# Mutations in a minibinder designed against a RelE/ParE family toxin

Target, a type II toxin-antitoxin system RelE/ParE family toxin from Marinimicrobium: MSSKNVKAVRITPRAKNDLRDIWQYGAETWGEDQADTYFNTLFEAMEGLALEPGKGRTRPELLSQCSSYICGTHIIYYRERSNAVEILGVLHQRMDALSQLVKP

Starting binder, 77 residues: SSERKEIMVKRLKRYMKRNGAKAPEIQELLRAALRGALSNKEIFERVKKFIANNKKFTPEMRRFIMAAFMVFLDDDQ

The predicted pose of the binder on its target:
């Protein structure tokens, strides 16, 4: 019998660092309330990607099966897996994804 | 690191207070996390069960609480 097709959000260690840095920068710059709001917006977008993985833009030049999705001033880089959407990084829109995610 | 756990604890306490929620069970799980009494996996699973069973949390609050644990808990070591 077929298994359940429920996708979770899985956040790589790199993406966790990105998210923590984003929160810290926002807390220092605009205050904790604004940082918390933006953090929740990013995570809501990640849950949306788990529900609709195909809504991002494919980025095969970065990594196999990699896609990107713009959220606020950041771009969420992710990859669809059989049971999860894997968040590879969350980069400011001005950062170069190739150097940050592929050739660190 | 223990520093990241402390940031998580501070952030969650502020968020819950700002949103008018008291969750002594979450506070106990945060204390256990700081003491190292439970593995991060055990903490995460207990948080998941608690927020699923507590009607006081809105879907947005549940999302935020889980996201904070997912992001600020080190799952290495």
């Amino acid at each position: 019998m077929s298994s359940k097709n429920v996708k979770a959000v899985r956040i790589t260690p790199r993406a966790k660092n990105d998210l923590r840095d984003i929160w810290q920068y926002g807390a220092e710059t605009w205050g904790e309330d604004q940082a918390d709001t933006y953090f929740n917006t990013l995570f809501e977008a990640m849950e949306g990607l788990a529900l609709e993985p195909g809504k991002g833009r494919t980025r095969p030049e970065l990594l196999s099966q990699c896609s990107s999705y713009i959220c606020g001033t950041h771009i969420i880089y992710y990859r669809e897996r059989s049971n999860a959407v894997e968040i590879l990084g969350v980069l400011h829109q001005r950062m170069d994804a190739l150097s940050q995610l592929v050739k660190p | 690191s223990s520093e990241r756990k402390e940031i998580m604890v501070k952030r969650l306490k502020r968020y819950m207070k700002r949103n008018g929620a008291k969750a002594p069970e979450i506070q106990e799980l945060l204390r256990a996390a700081l003491r190292g009494a439970l593995s991060n996996k055990e903490i995460f699973e207990r948080v998941k069960k608690f927020i699923a069973n507590n009607k006081k949390f809105t879907p947005e609050m549940r999302r935020f609480i889980m996201a904070a644990f997912m992001v600020f808990l080190d799952d290495d070591q």

The site was a largely helical face of the toxin, where Ile11, Leu19, Trp23, Phe39 and Phe43 lay between basic Lys16 and Arg20 and acidic Glu32, Asp33, Asp36, Glu44 and Glu47. The binder approached it with helices 1 and 4.

All structures and binding outcomes described here were predicted computationally, not measured. Each round mutated the current lead, initially the starting binder, and mutations were carried forward only where stated.

## Round 1: position 71

The variant with aspartate in place of Val71 was predicted to bind far more weakly than the current lead. Val71, in helix 4, had rested against target Leu19 and Phe39, and the variant could not be placed reliably. Burying a carboxylate among these hydrophobic side chains was probably too costly.

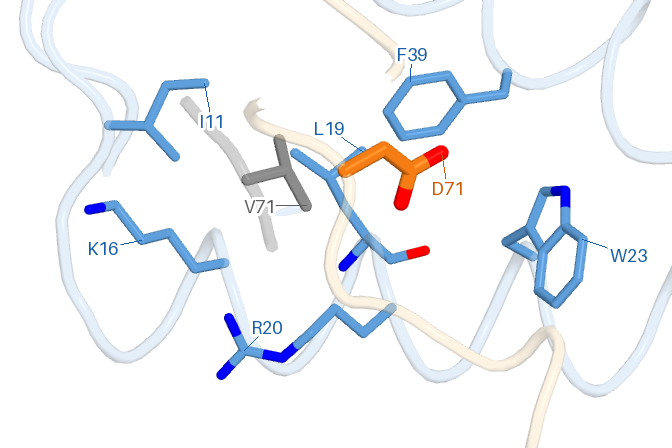
Aspartate in place of Val71, overlaid on the earlier pose near target Leu19 and Phe39, with the old side chain gray, the new one orange and target residues blue. In every panel, a dashed line is a polar contact in that particular model; only those that persist from model to model count as bonds in the text.

## Round 2: positions 14, 15 and 63

The modelled outcome of asparagine in place of Arg14, aspartate in place of Tyr15 and tyrosine in place of Arg63 was a large loss. No dependable binding mode emerged. Arg14 had formed salt bridges with target Glu32 and Asp33, and Arg63 with target Glu47, while Tyr15 had grazed target Asp36. Removing positive charge and adding negative charge plausibly suited these acids poorly.

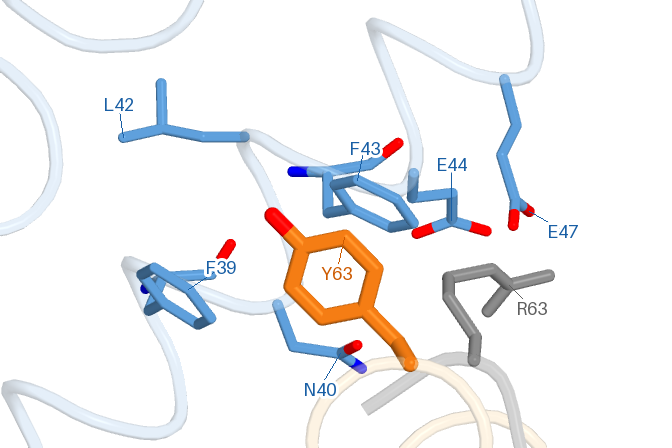
Tyrosine in place of Arg63, overlaid on the earlier pose near target Phe43, Glu44 and Glu47.

## Round 3: positions 67 and 71

With serine in place of Ala67 and threonine in place of Val71, the predicted complex seemed far more loosely bound. Its arrangement was uncertain. Ala67 had lain against target Phe43, so both mutations brought hydroxyl groups to nonpolar contacts, where shedding water may have gone uncompensated.

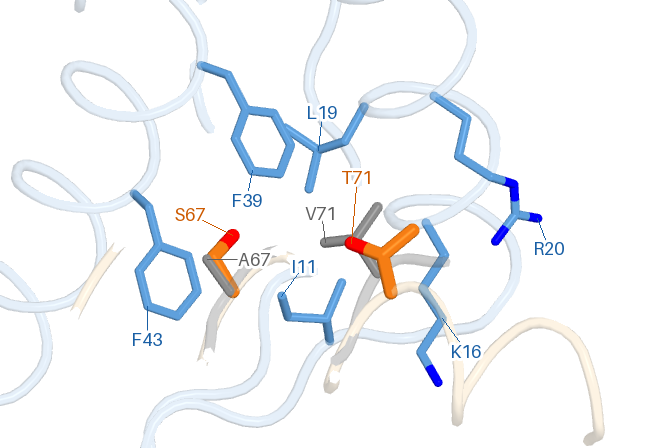
Serine in place of Ala67 and threonine in place of Val71, overlaid on the earlier pose near target Leu19, Phe39 and Phe43.

## Round 4: position 64

Relative to the current lead, methionine in place of Phe64 gave a much poorer predicted binder. The ring had covered target Asp36, Phe39 and Asn40, and no convincing pose was found without it. Methionine is also hydrophobic, suggesting that a flat, rigid shape mattered here.

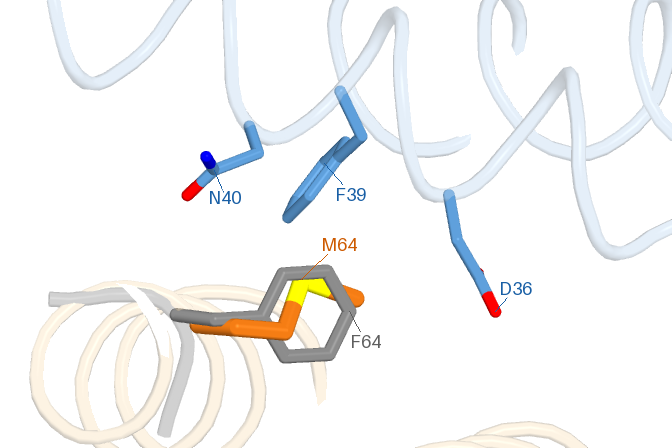
Methionine in place of Phe64, with target Asp36, Phe39 and Asn40.

## Round 5: positions 15 and 63

The variant with glutamate in place of Tyr15 and aspartate in place of Arg63 lost much of its computed binding strength. It settled into no clear orientation. Position 15 had neighbored target Asp36, and position 63 target Glu44 and Glu47, so either new carboxylate could have been repelled.

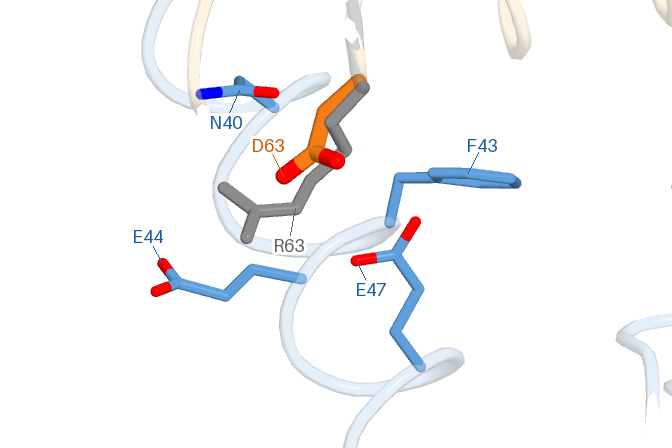
Aspartate in place of Arg63, overlaid on the earlier pose near target Glu44 and Glu47.

## Round 6: positions 64, 67 and 68

Tyrosine in place of Phe64, glycine in place of Ala67 and valine in place of Ala68 improved predicted engagement, and this variant became the current lead. Tyr64 kept an aromatic ring against target Phe39 and added hydrogen bonds to target Trp23 and Asp36. Gly67 only brushed target Phe43, and Val68, like the alanine before it, hardly reached target Phe39. The tyrosine hydroxyl offered a plausible explanation, but its contribution was not isolated.

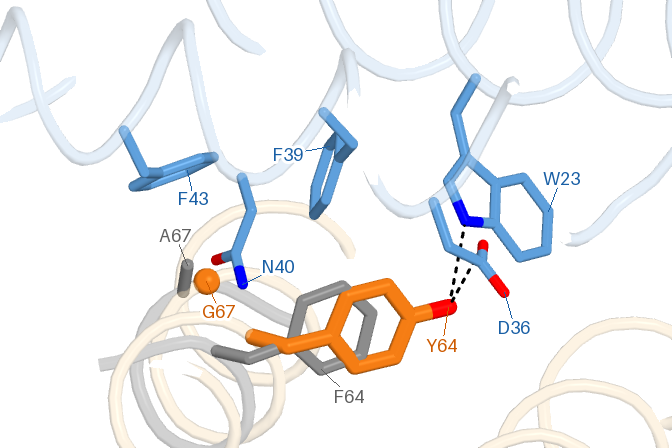
Tyrosine in place of Phe64 and glycine in place of Ala67, with target Trp23, Asp36, Phe39 and Phe43.

## Round 7: positions 14, 60 and 73

With tryptophan in place of Arg14, aspartate in place of Glu60 and methionine in place of Leu73, the modelled complex seemed much looser. Trp14 leaned on target Asp33 but could not reproduce the salt bridge to target Glu32. Positions 60 and 73 also lost backbone hydrogen bonds to target Asn40 and Lys16, respectively, leaving several possible causes.

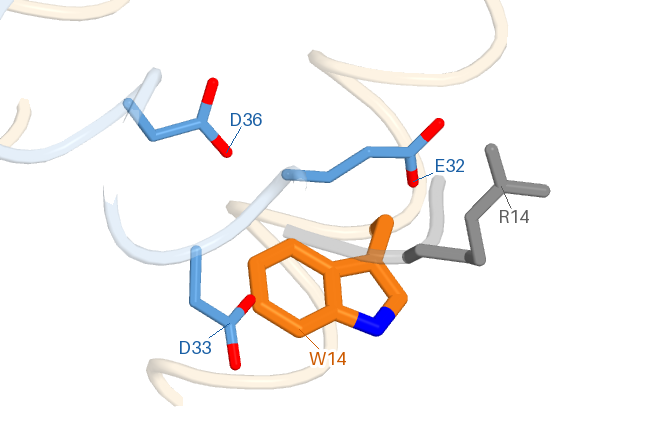
Tryptophan in place of Arg14, with target Glu32, Asp33 and Asp36.

## Round 8: position 18

Glutamate in place of Arg18 made the design a far poorer predicted binder than the current lead. Arg18, in helix 1, had paired with target Asp33, and the variant's placement was unresolved. Charge reversal presumably turned that attraction into repulsion.

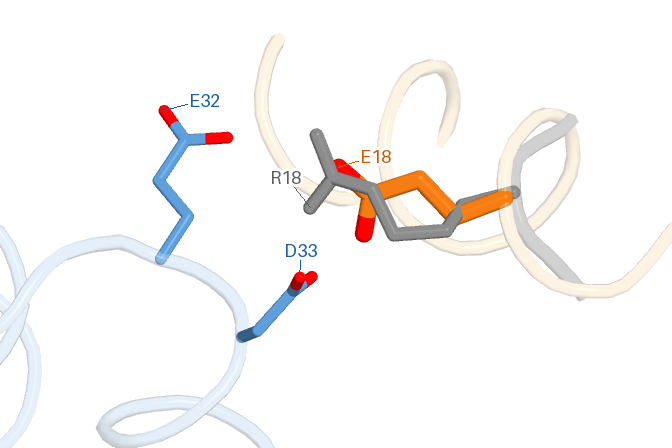
Glutamate in place of Arg18, overlaid on the earlier pose near target Glu32 and Asp33.

## Round 9: position 72

The variant with tyrosine in place of Phe72 gained greatly in predicted strength and became the current lead. The ring stayed against target Arg20 but left target Trp23. Elsewhere, binder Val68 closed onto target Phe39, while binder Arg11 lost its salt bridge to target Asp36. A more polar ring may suit the arginine's surroundings, but Tyr72 showed no hydrogen bond to the target, and the contacts did not explain so large a gain.

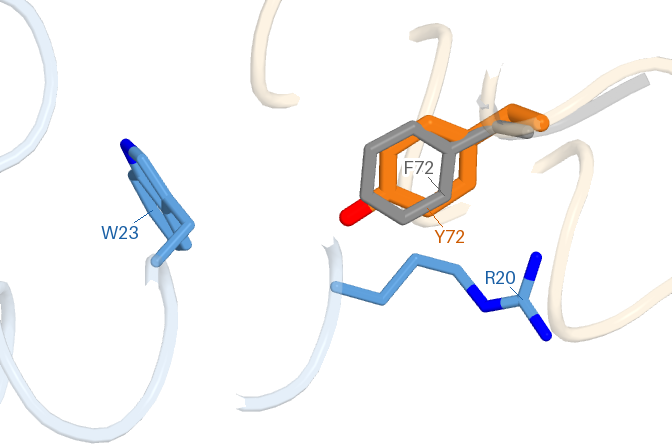
Tyrosine in place of Phe72, with target Arg20 and Trp23.

## Round 10: positions 4, 14 and 72

The computed outcome of tyrosine in place of Arg4, aspartate in place of Arg14 and phenylalanine in place of Tyr72 was a large loss. Tyr4 removed a like-charge pairing with target Arg20 but also gave up packing there. Asp14 exchanged salt bridges for an unfavorable approach to target Glu32. Phe72 regained target Trp23 but undid the preceding gain's mutation, so the charge reversal could not be blamed alone.

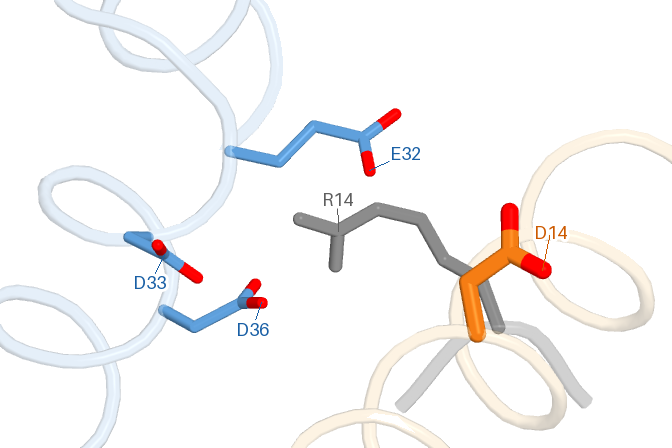
Aspartate in place of Arg14, with target Glu32, Asp33 and Asp36.

## Round 11: positions 11 and 14

With glutamate in place of Arg11 and lysine in place of Arg14, the predicted complex seemed far less tightly bound. No trustworthy pose was obtained. Arg11 had lain across target Trp23 and Phe39, aromatic faces that suit a long cationic side chain. Because Lys14 preserved the charge facing target Glu32 and Asp33, Glu11 was the likelier cause, though neither was tested alone.

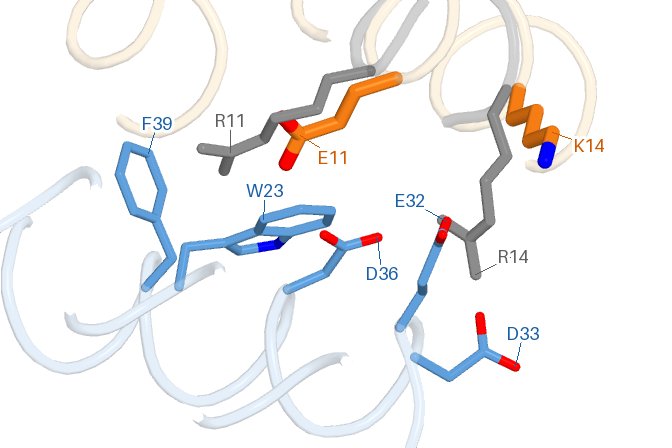
Glutamate in place of Arg11 and lysine in place of Arg14, overlaid on the earlier pose near target Trp23, Glu32, Asp33 and Phe39.

## Round 12: positions 33 and 60

Leucine in place of Ala33 and aspartate in place of Glu60 yielded a better predicted binder, which became the current lead. Binder position 33, in helix 2, made no lasting target contact before or after, and Asp60 kept the backbone hydrogen bond to target Asn40. Binder Met70 gained packing against target Phe43, so any benefit may have been indirect. Aspartate at position 60 had also featured in the round 7 loss, which cautioned against crediting it alone.

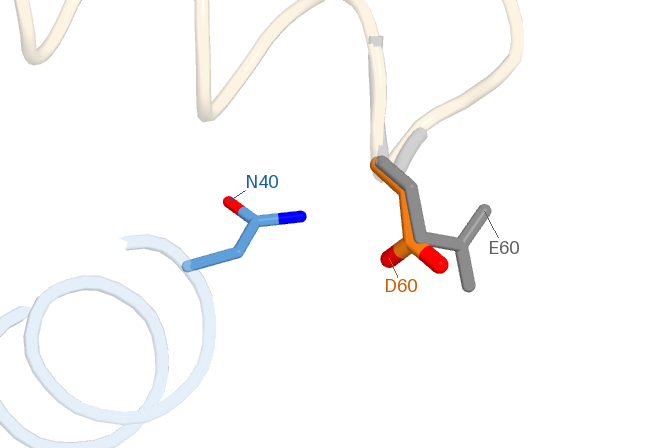
Aspartate in place of Glu60, with target Asn40.

## Round 13: position 18

The variant with lysine in place of Arg18 roughly kept the predicted strength of the current lead. Lys18 retained the salt bridge to target Asp33 and also packed against it. Together with round 8, this suggested that positive charge mattered more than which residue supplied it.

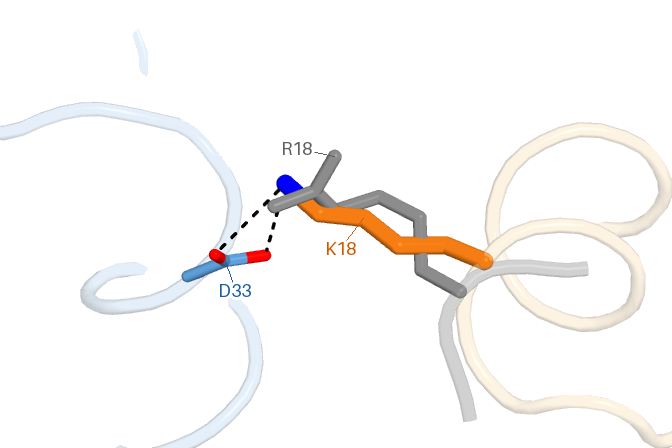
Lysine in place of Arg18, with target Asp33.

## Round 14: position 74

The outcome of tryptophan in place of Asp74 was a loss in modelled engagement. Both residues only skimmed target Lys16, but binder Met70 and Leu73 lost their backbone hydrogen bonds to it. The bulky ring may have disturbed the loop after helix 4, and it also removed a negative charge near the lysine.

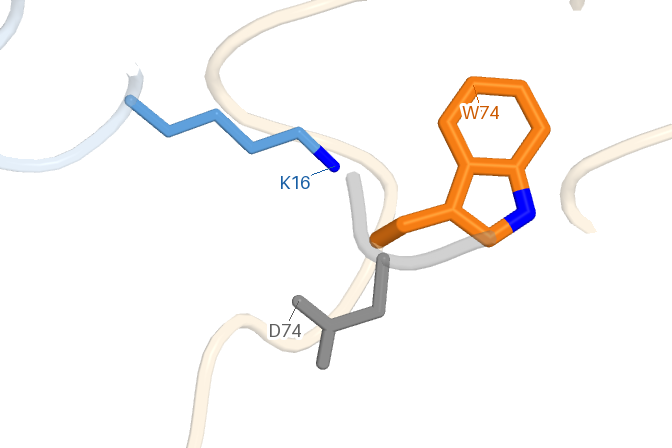
Tryptophan in place of Asp74, with target Lys16.

## Round 15: positions 18, 68 and 71

With lysine in place of Arg18, isoleucine in place of Val68 and leucine in place of Val71, the computed complex seemed more loosely bound. Lys18 still paired with target Asp33, and Ile68 still met target Phe39. Leu71 reached target Lys16 but lost target Phe43, while binder Arg11 left target Phe39. Since Lys18 alone had been neutral, one or both enlarged hydrophobic residues probably fitted less well.

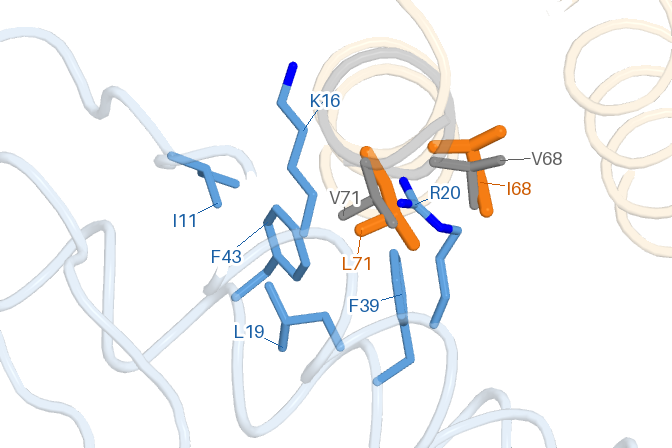
Leucine in place of Val71 and isoleucine in place of Val68, with target Lys16, Leu19, Phe39 and Phe43.

## Round 16: positions 6 and 18

Arginine in place of Glu6 and lysine in place of Arg18 gave a predicted binder about equivalent to the current lead. Position 6 stayed clear of the target, and Lys18 again paired with target Asp33. Extra positive charge away from the interface apparently offered little.

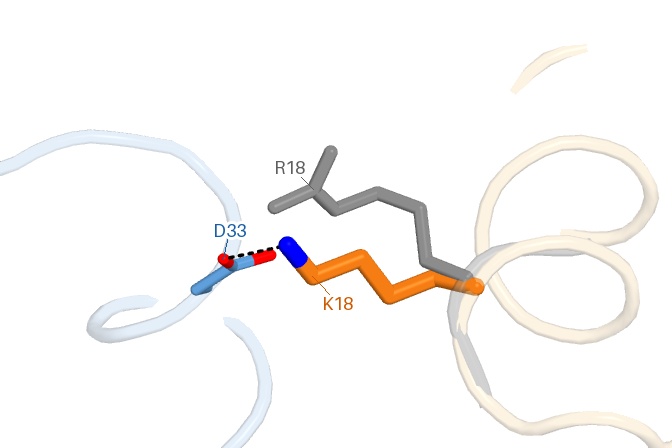
Lysine in place of Arg18, with target Asp33.

## Round 17: positions 4 and 72

The variant with glutamine in place of Arg4 and tryptophan in place of Tyr72 lost much of its predicted strength. Gln4 largely withdrew from target Arg20, whereas Trp72 spread from it onto target Trp23 and Phe39. Binder Arg11 lost target Phe39, and binder Leu73 lost its backbone hydrogen bond to target Lys16. The larger ring may have displaced useful contacts, although the loss of Arg4 could also have contributed.

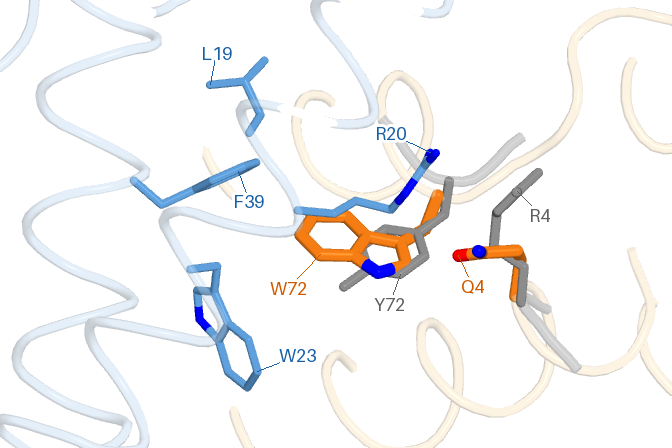
Glutamine in place of Arg4 and tryptophan in place of Tyr72, with target Arg20, Trp23 and Phe39.

## Round 18: position 63

The modelled outcome of leucine in place of Arg63 was a loss. Leu63 preserved packing against target Asn40, Phe43, Glu44 and Glu47 but lacked the salt bridge to Glu47, and binder Asp60 now lay close to target Glu44. The arginine's charge thus appeared to add something that packing could not replace.

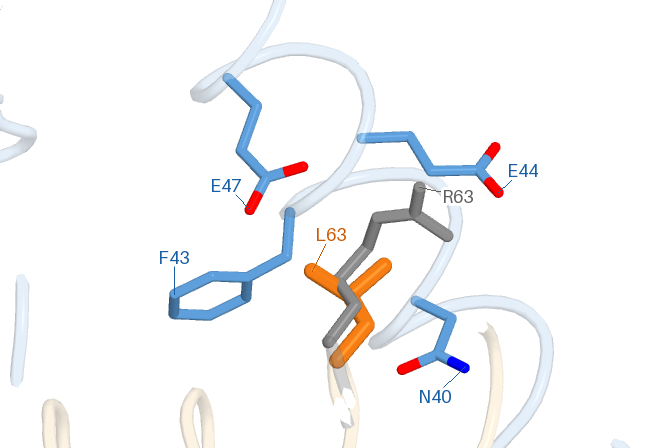
Leucine in place of Arg63, with target Asn40, Phe43, Glu44 and Glu47.

## The final design and what the predictions favored

The best design came from round 12 and carried Leu33, Asp60, Tyr64, Gly67, Val68 and Tyr72. It was predicted, with a confidently modelled interface, to bind far better than the starting binder.

Final sequence: SSERKEIMVKRLKRYMKRNGAKAPEIQELLRALLRGALSNKEIFERVKKFIANNKKFTPDMRRYIMGVFMVYLDDDQ

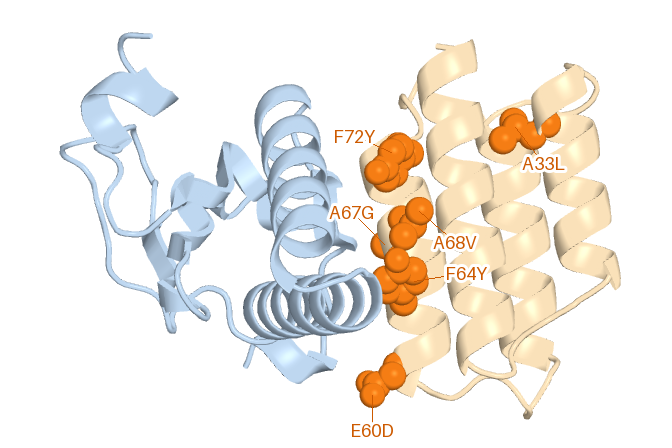
The whole final complex, with the target pale blue, the binder pale orange and side chains that differ from the start as orange spheres.

The predictions favored a compact nonpolar center on helix 4, with binder Val68, Met70 and Val71 covering target Ile11, Leu19, Phe39 and Phe43. Beside it, they favored an aromatic ring at position 64 and tyrosine at position 72, against target Arg20. That tyrosine gave the only gain traced to a single mutation.

Around this center, they favored positive charge facing the target's acids: binder Arg14 at Glu32, arginine or lysine at position 18 at Asp33, and Arg63 at Glu47. Binder Arg11 across target Trp23 and Phe39, and backbone hydrogen bonds to target Lys16, also appeared worth preserving.

The changes to avoid, by these predictions, were acids at binder positions 11, 14, 15, 18 and 63, polar residues at 71, methionine at 64, and added bulk at 68, 71, 72 or 74. Many of these were tested only in combination, so their individual effects remained uncertain.